# Editing an antibody against a molybdopterin synthase sulfur carrier subunit

The target, from Celerinatantimonas: MITIRLFARLREQIGQPLLQWELSEPMTIRALLDALITDDFRWQTLTETEVLCAVNHQQVTFEQVLKSGDEVAFFPPVTGG

The starting antibody Fv: VH: QVQLQESGAEVMKPGASVKISCKATGYTFTDAYMEWVKQRPGHGLEWIGEIAPSSGITYYNEKFKGKATFTADTSSNTAYMQLSSLTSEDSAVYYCARHLQRDFYWGQGTTLTVSS VL: DIELTQSPATLSVTPGDSVSLSCRASQSVGNYLHWYQQKSHESPRLLIKYVSELVSGIPSRFSGSGSGTDFTLSINSVETEDFGMYFCQQRGSFPRTFGGGTKLEIK

Here is the predicted structure of the unmutated complex.
């Protein structure tokens, strides 16, 4: 079981700021995104603009492997300055 | 086990409003969208829309905007649909349904009869 | 809105016959196409999800195929318990939509 957290506009686009996802075995964040999209087409929105990810509050690449108990976050890059 | 228990049948007069409930058990209520579907004889199934209980964010089928209003009470794990300005065309069976991680579950249906 | 056209509207068969039910979408729905059975006075029952994935507990005589816009539900050797309504649903766009249904009835 992992926790998925969405921030900013992604929260509104998906409609769920926080959800639990059953993880039967370790997988990369990229594989998780593919599974989410397979589940519901609305998750494709995470591929249509630049999206960053973090595991347990540390920004990582989409190749990071997830394990049970992890919290993965998706968020847009900070724009402007 | 996942169960969606809808409120009982309703008989209403034209022009009134009704609130149909859907109590969820057997899963974490805030992890899934709750969806609503209308079924009339001869008109098949129509998707009304959905609510994300954790945020209250809704999506309405354009045909039902102004007719249906969704709310969710996370303290009681219950979703609600209010139908306003009832007409005979609102007479139908209304289902709540839940989608979570490739699984789909349906309530037993609530029959609404609108008669003058 | 994506329109799903199911054909035939009614299919009259004898138990033991094999049948195919068609669902055609007005535009591509990818693999977000699901099949339901509904018997009188019951909620819809999911049979096939994501075009071809058989739901746990559903008999193997049911199968699904197709892609994009053209989808088929097949029932090999229909049994008496299979009579009822069959609906396809697309979830590849908002709003979600259902087909008009095919009634499978005894000849």

The site spans the target's E12 to E22, which runs from helix through loop into strand, and a largely helical stretch from A35 to Q44 that includes acidic D39 and D40, aromatic F41 and basic R42.

All structures and outcomes here come from a model, so they are plausible but untested predictions. Each step edits the baseline, the best design so far. Binder residues carry VH or VL, and all others are the target's. Numbering is sequential along each chain.

## Step 1: VL Y to H at position 50

Problem: VL Y50, in CDR-L2, packs against D39 and hydrogen-bonds to its backbone. Can a smaller ring serve?

Solution: The result is a predicted loss. Histidine bonds to the T38 backbone instead, while VH R102 loses D39 and VH H99 stops packing on D40. Tyrosine's reach probably helps organize this patch.

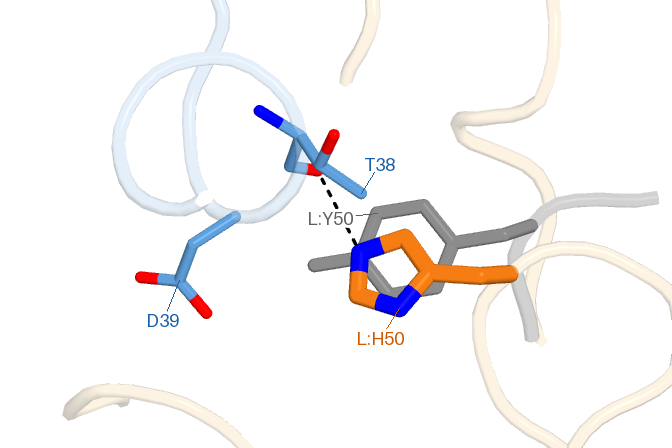
VL Y to H at position 50 beside T38 and D39, with old side chains gray, new ones orange and target residues blue. These views use one predicted model apiece and draw its polar contacts as dashes; only those that persist from model to model count as bonds in the text.

## Step 2: VH A to I at position 32, Q to R at 101; VL F to I at 94

Problem: VH A32 grazes Q16. VH Q101 lies against W21 and E22, bonding to the latter's backbone, and VL F94 rests on F41 and R42. What happens when all three change?

Solution: A large predicted loss follows, with no reliable pose. No single edit can be blamed.

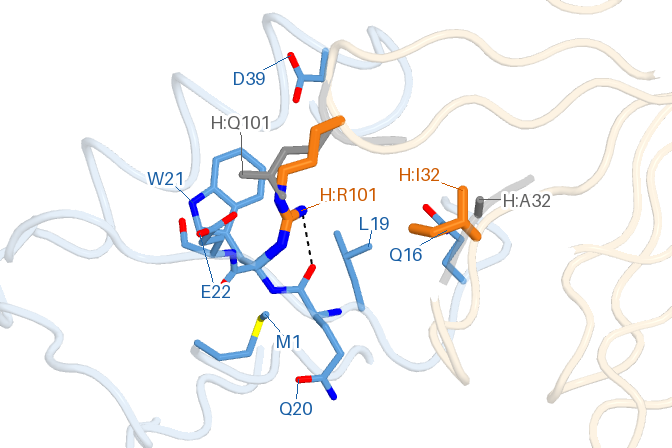
VH Q to R at position 101 and A to I at 32, near Q16, W21 and E22.

## Step 3: VH Q to I at position 101, R to L at 102; VL R to T at 91

Problem: In CDR-H3, VH Q101 meets W21 and E22, and VH R102 holds D39 by packing and a backbone bond. VL R91 brushes F41. Does a greasier loop fit?

Solution: This is a large predicted loss, and the model cannot place the antibody with confidence. Losing glutamine's hydrogen bond is one possible cause.

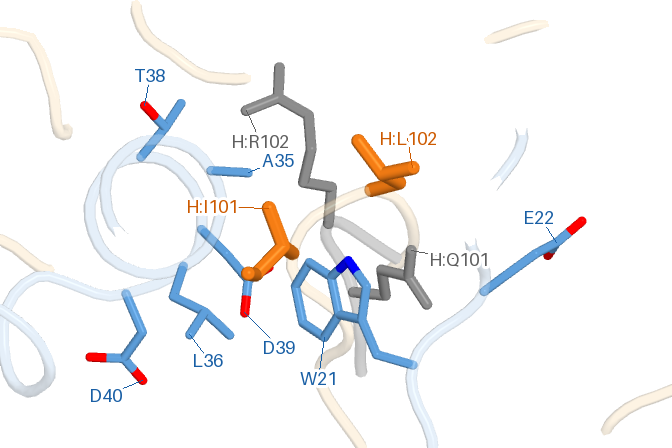
VH Q to I at position 101 and R to L at 102, laid onto the earlier pose near W21, E22 and D39.

## Step 4: VH S to G at position 54

Problem: VH S54, in CDR-H2, skims G15, Q16 and P17. Is its side chain needed?

Solution: The prediction is essentially unchanged, so the baseline stays. Glycine makes no lasting contact, suggesting that serine contributes little here.

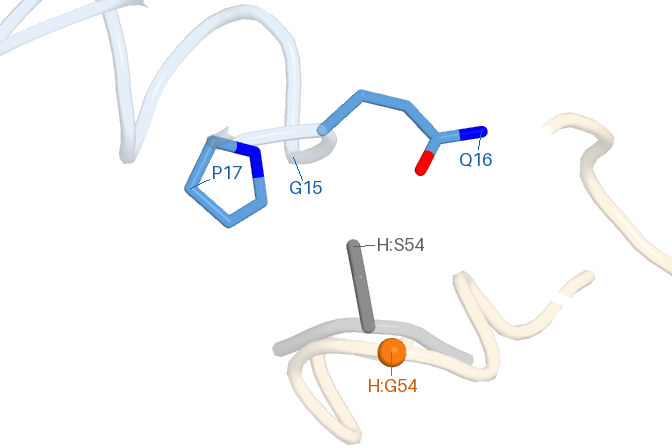
VH S to G at position 54, beside G15, Q16 and P17.

## Step 5: VH R to F at position 102

Problem: VH R102 packs on acidic D39 and bonds to it through its own backbone. What does trading charge for a ring do?

Solution: It brings a predicted gain and becomes the baseline. Phenylalanine keeps both D39 contacts and adds packing on W21 and T38. Arginine formed no salt bridge, so covering this surface likely matters more than charge.

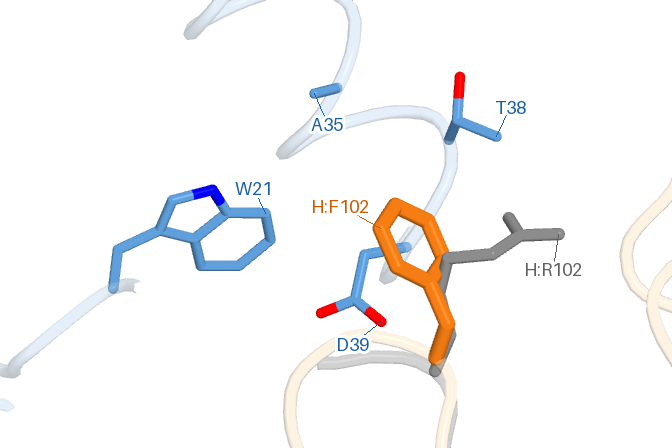
VH R to F at position 102, among W21, A35, T38 and D39.

## Step 6: VH L to K at position 100; VL N to R at 31, R to F at 96

Problem: VH L100 hardly reaches D39, and VL N31 has no stable contact. VL R96, in CDR-L3, forms a salt bridge with D40 but sits near like-charged R42. How does this exchange balance?

Solution: The balance is a predicted gain, and all three edits carry forward. VH K100 bonds to the Q20 backbone, VL F96 packs on F41, and VL R31 still has no steady partner. VL Y32 gains a bond to Q44. Relieving repulsion may offset the lost bridge, though no edit is isolated.

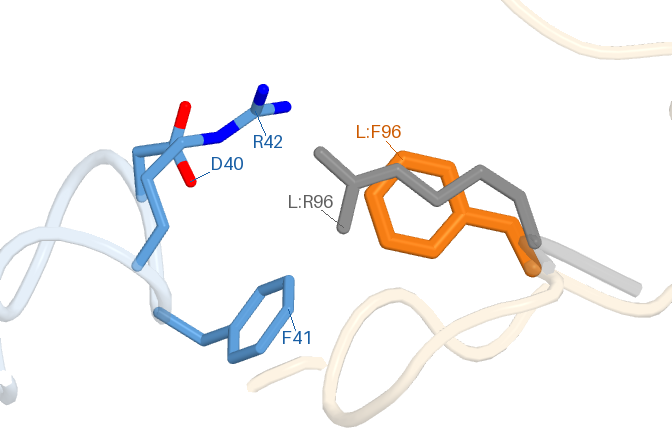
VL R to F at position 96, near D40, F41 and R42.

## Step 7: VH Y to F at position 33

Problem: VH Y33, in CDR-H1, bonds to the I14 backbone and lies against Q16 and R42. Does its hydroxyl matter?

Solution: The predicted result is a tie, and tyrosine stays. Phenylalanine drops the bond but packs on G15, Q16 and R42, so the ring seems sufficient.

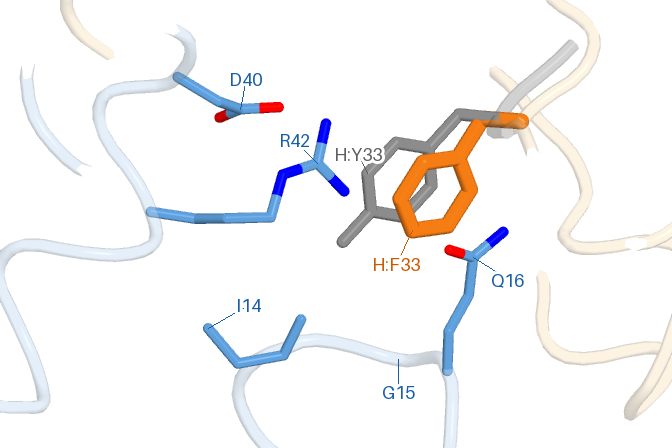
VH Y to F at position 33, among I14, G15, Q16 and R42.

## Step 8: VH S to Y at position 55; VL R to I at 91, S to I at 93

Problem: VH S55 bonds to the G15 backbone, while VL R91 and VL S93 graze F41. How do more hydrophobic residues fare?

Solution: They give a predicted loss in a different pose. VH Y55 lands on F7, A54, H57, A73 and F75, and the isoleucines skim G15 to L18. Tyrosine may be too bulky for its original spot.

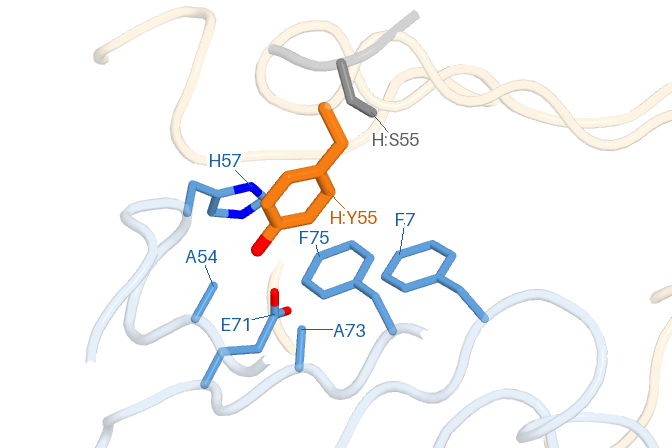
VH S to Y at position 55 near F7, H57 and F75, with the old binder laid onto the new pose.

## Step 9: VH T to L at position 30

Problem: VH T30 brushes Q16 and L18 from CDR-H1. What does leucine change?

Solution: The prediction holds level, and the edit is not kept. Leucine only grazes Q16, apparently too peripheral to matter.

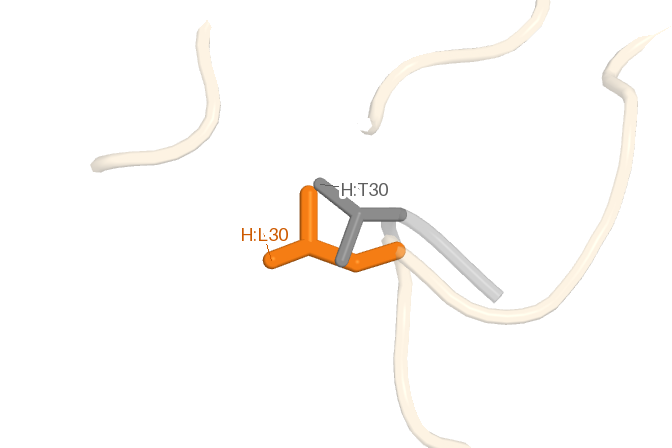
VH T to L at position 30, with no target residue close enough to draw.

## Step 10: VH D to G at position 31, Y to M at 33; VL Y to L at 32

Problem: VH D31 packs on L19 and Q20 and bonds to the Q20 backbone. VH Y33 meets I14, Q16 and R42. VL Y32, in CDR-L1, rests on F41 and bonds to Q44 and the I37 backbone. Can nonpolar replacements work?

Solution: The predicted loss is large, and no dependable pose emerges. Removing two rings and several hydrogen bonds together probably costs too much.

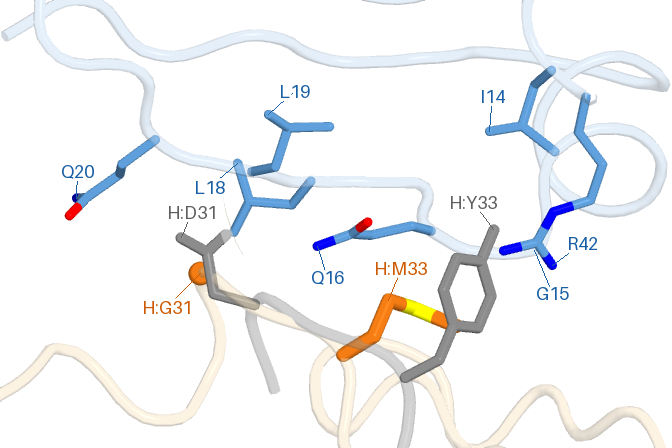
VH D to G at position 31 and Y to M at 33, near I14, Q16, Q20 and R42.

## Step 11: VH E to T at position 50

Problem: VH E50, in CDR-H2, forms a salt bridge with R42. Will a neutral residue do?

Solution: This edit alone causes a large predicted loss and leaves the pose uncertain. Short, uncharged threonine cannot replace the bridge, which likely anchors the complex.

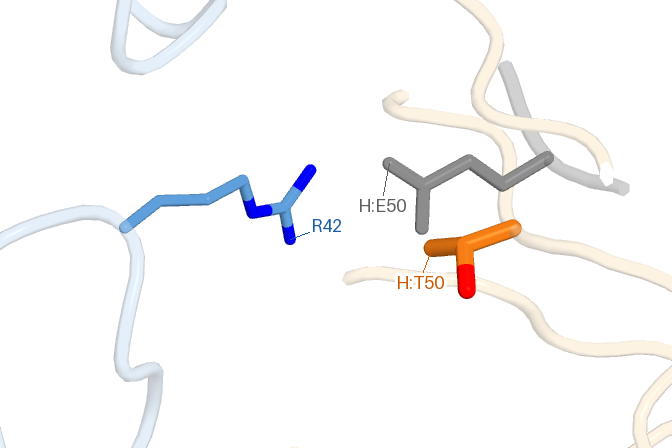
VH E to T at position 50, with R42.

## Step 12: VH I to K at position 57; VL Y to Q at 32, Y to F at 50

Problem: VH I57 skims E12 and G15, VL Y32 holds I37, F41 and Q44, and VL Y50 packs on D39 and bonds to its backbone and side chain. Where does rearranging these polar groups lead?

Solution: It leads to a large predicted loss. VH K57 bonds to the E12 and Q13 backbones, but both VL replacements shift to T38. The new contacts apparently cannot repay what the tyrosines held.

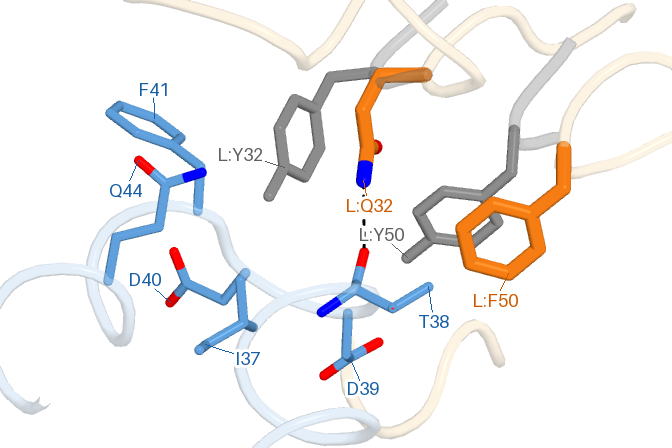
VL Y to Q at position 32 and Y to F at 50, near I37, T38, D39 and F41.

## Step 13: VL Y to R at position 32, R to K at 91, S to D at 93

Problem: VL Y32 engages I37, F41 and Q44, while VL R91 and VL S93 only brush F41. Are charged replacements tolerated?

Solution: There is no clear predicted change, and the baseline stands. VL R32 loses Q44 but keeps the I37 backbone bond and F41 packing, perhaps the contacts that count. The other two still graze F41.

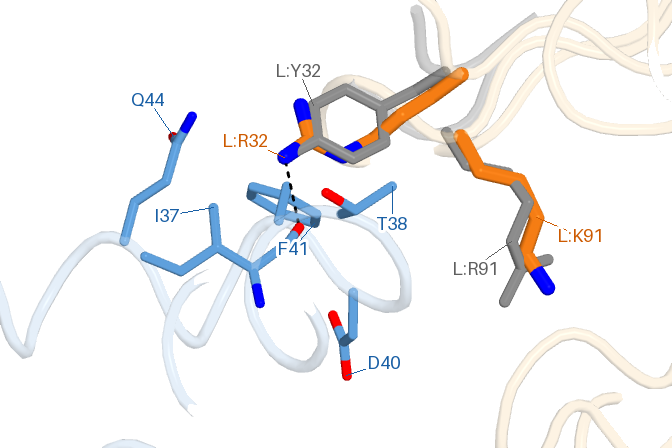
VL Y to R at position 32 and R to K at 91, near I37, F41 and Q44.

## Step 14: VH A to S at position 52

Problem: VH A52, in CDR-H2, lightly touches G15. What does a hydroxyl add?

Solution: The predicted outcome is even, so alanine stays. Serine bonds to the G15 backbone, which may merely repay the cost of shedding water.

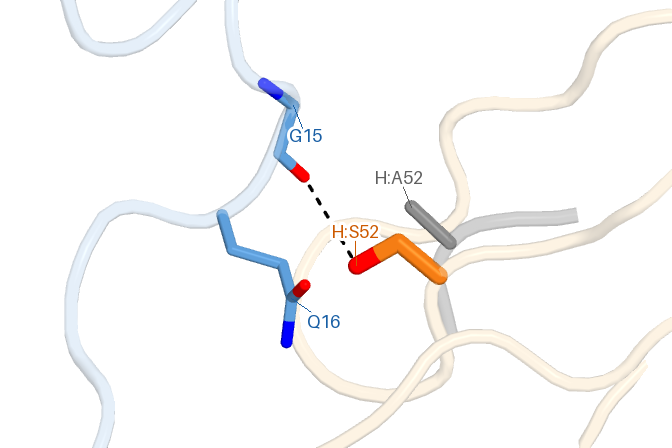
VH A to S at position 52, beside G15 and Q16.

## Step 15: VH Y to K at position 33, I to N at 57, F to R at 102

Problem: VH Y33 meets I14, Q16 and R42, VH I57 skims E12 and G15, and VH F102 covers W21, A35, T38 and D39. How do polar replacements compare?

Solution: A large predicted loss results. VH K33 keeps tyrosine's contacts but puts positive charge beside R42, and VH R102 retains only D39. Both plausibly hurt, while VH N57 remains marginal.

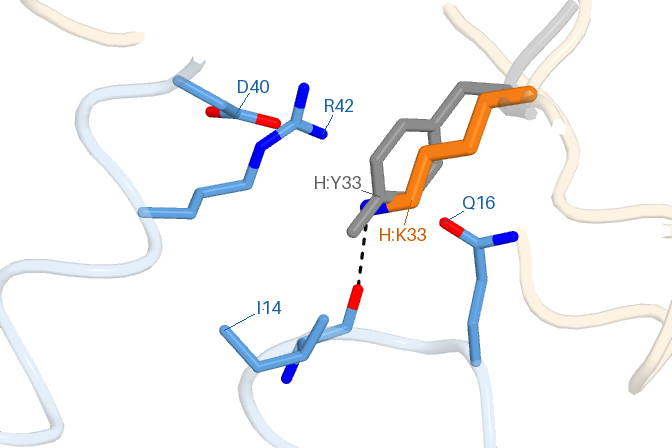
VH Y to K at position 33, near I14, Q16, D40 and R42.

## Step 16: VL R to L at position 91

Problem: VL R91, in CDR-L3, scarcely reaches F41. Does leucine suit that neighbor?

Solution: The model predicts a large loss. Leucine also only grazes F41, so the contacts offer no explanation. Since lysine is tolerated in step 13, a long, positive side chain may matter.

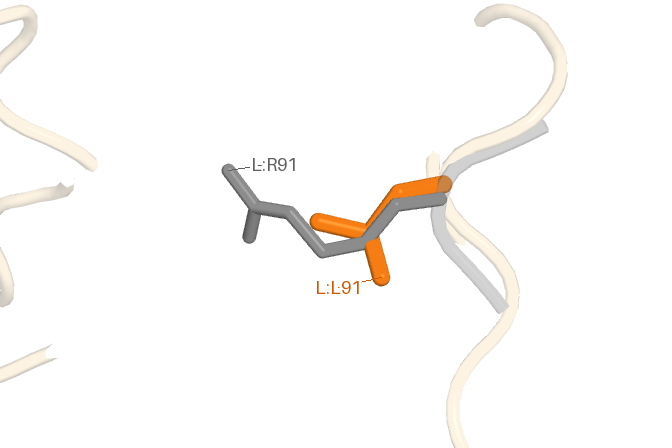
VL R to L at position 91, with no target residue close enough to draw.

## Step 17: VH D to V at position 31, S to Y at 54; VL G to L at 92

Problem: VH D31 engages L19 and Q20, VH S54 now bonds to the G15 backbone, and VL G92 brushes F41. Can packing replace hydrogen bonds?

Solution: Here the exchange is a large predicted loss. VH V31 keeps only L19, VH Y54 rests on P17, and VL L92 still just brushes F41. Losing Q20 may contribute, as may a lost bond between VL Y50 and D39.

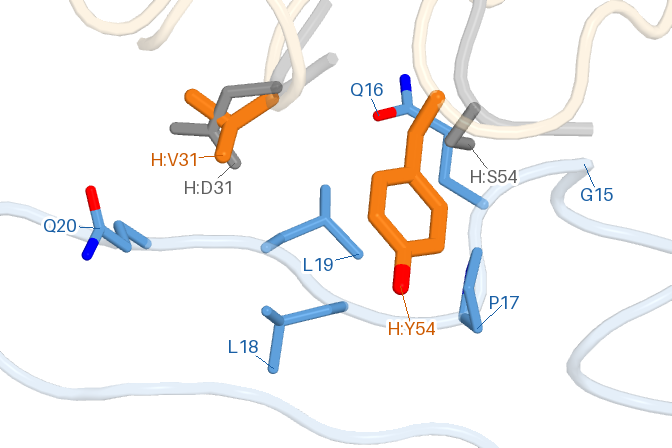
VH D to V at position 31 and S to Y at 54, near G15, P17, L19 and Q20.

## Step 18: VH T to Y at position 30; VL Y to H at 32, S to L at 93

Problem: VH T30 skims Q16 and L18, VL S93 skims F41, and VL Y32 holds I37, F41 and Q44. What do these swaps yield?

Solution: They yield a predicted loss. VL H32 packs on T38 and F41 but loses both hydrogen bonds, a plausible cause. The other two remain peripheral, and VH D31 stops packing on Q20.

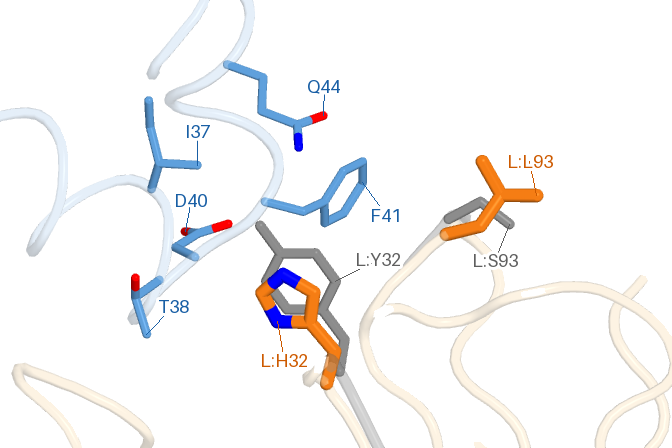
VL Y to H at position 32 and S to L at 93, near I37, T38, F41 and Q44.

## The final design

The best design is the baseline from step 6, a large predicted gain over the start with a confidently modelled interface. It carries VH L to K at position 100 and R to F at 102, plus VL N to R at 31 and R to F at 96.

Its sequence: VH: QVQLQESGAEVMKPGASVKISCKATGYTFTDAYMEWVKQRPGHGLEWIGEIAPSSGITYYNEKFKGKATFTADTSSNTAYMQLSSLTSEDSAVYYCARHKQFDFYWGQGTTLTVSS VL: DIELTQSPATLSVTPGDSVSLSCRASQSVGRYLHWYQQKSHESPRLLIKYVSELVSGIPSRFSGSGSGTDFTLSINSVETEDFGMYFCQQRGSFPFTFGGGTKLEIK

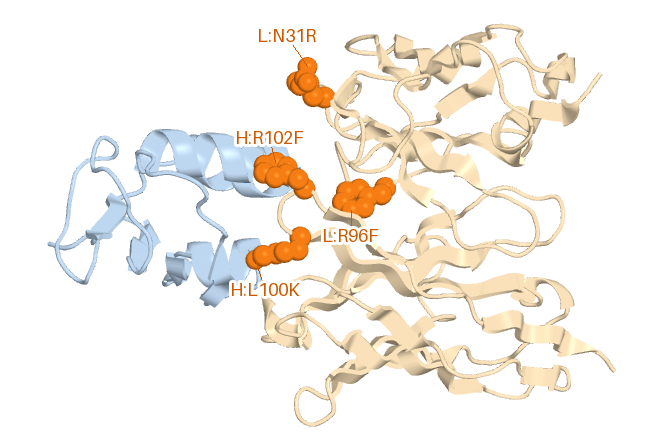
The final complex, target pale blue and binder pale orange, with side chains changed from the start as orange spheres.

## What this target wants

The predictions favor an acid at VH 50 to pair with R42, a ring at VH 102 over W21 and T38, and tyrosine at VL 50 against D39. They also support a ring at VH 33, a residue at VL 32 that reaches both F41 and the I37 backbone, and a long, basic residue at VL 91. Less certainly, since these positions change only in groups, they favor VL F94 and VL F96 on F41, and VH D31, VH K100 and VH Q101 bonding to the backbone at Q20 and E22.

They argue against positive charge beside R42 and against trading several hydrogen bonds for hydrophobic bulk. Modest single edits at VH 30, 52 and 54 make little predicted difference.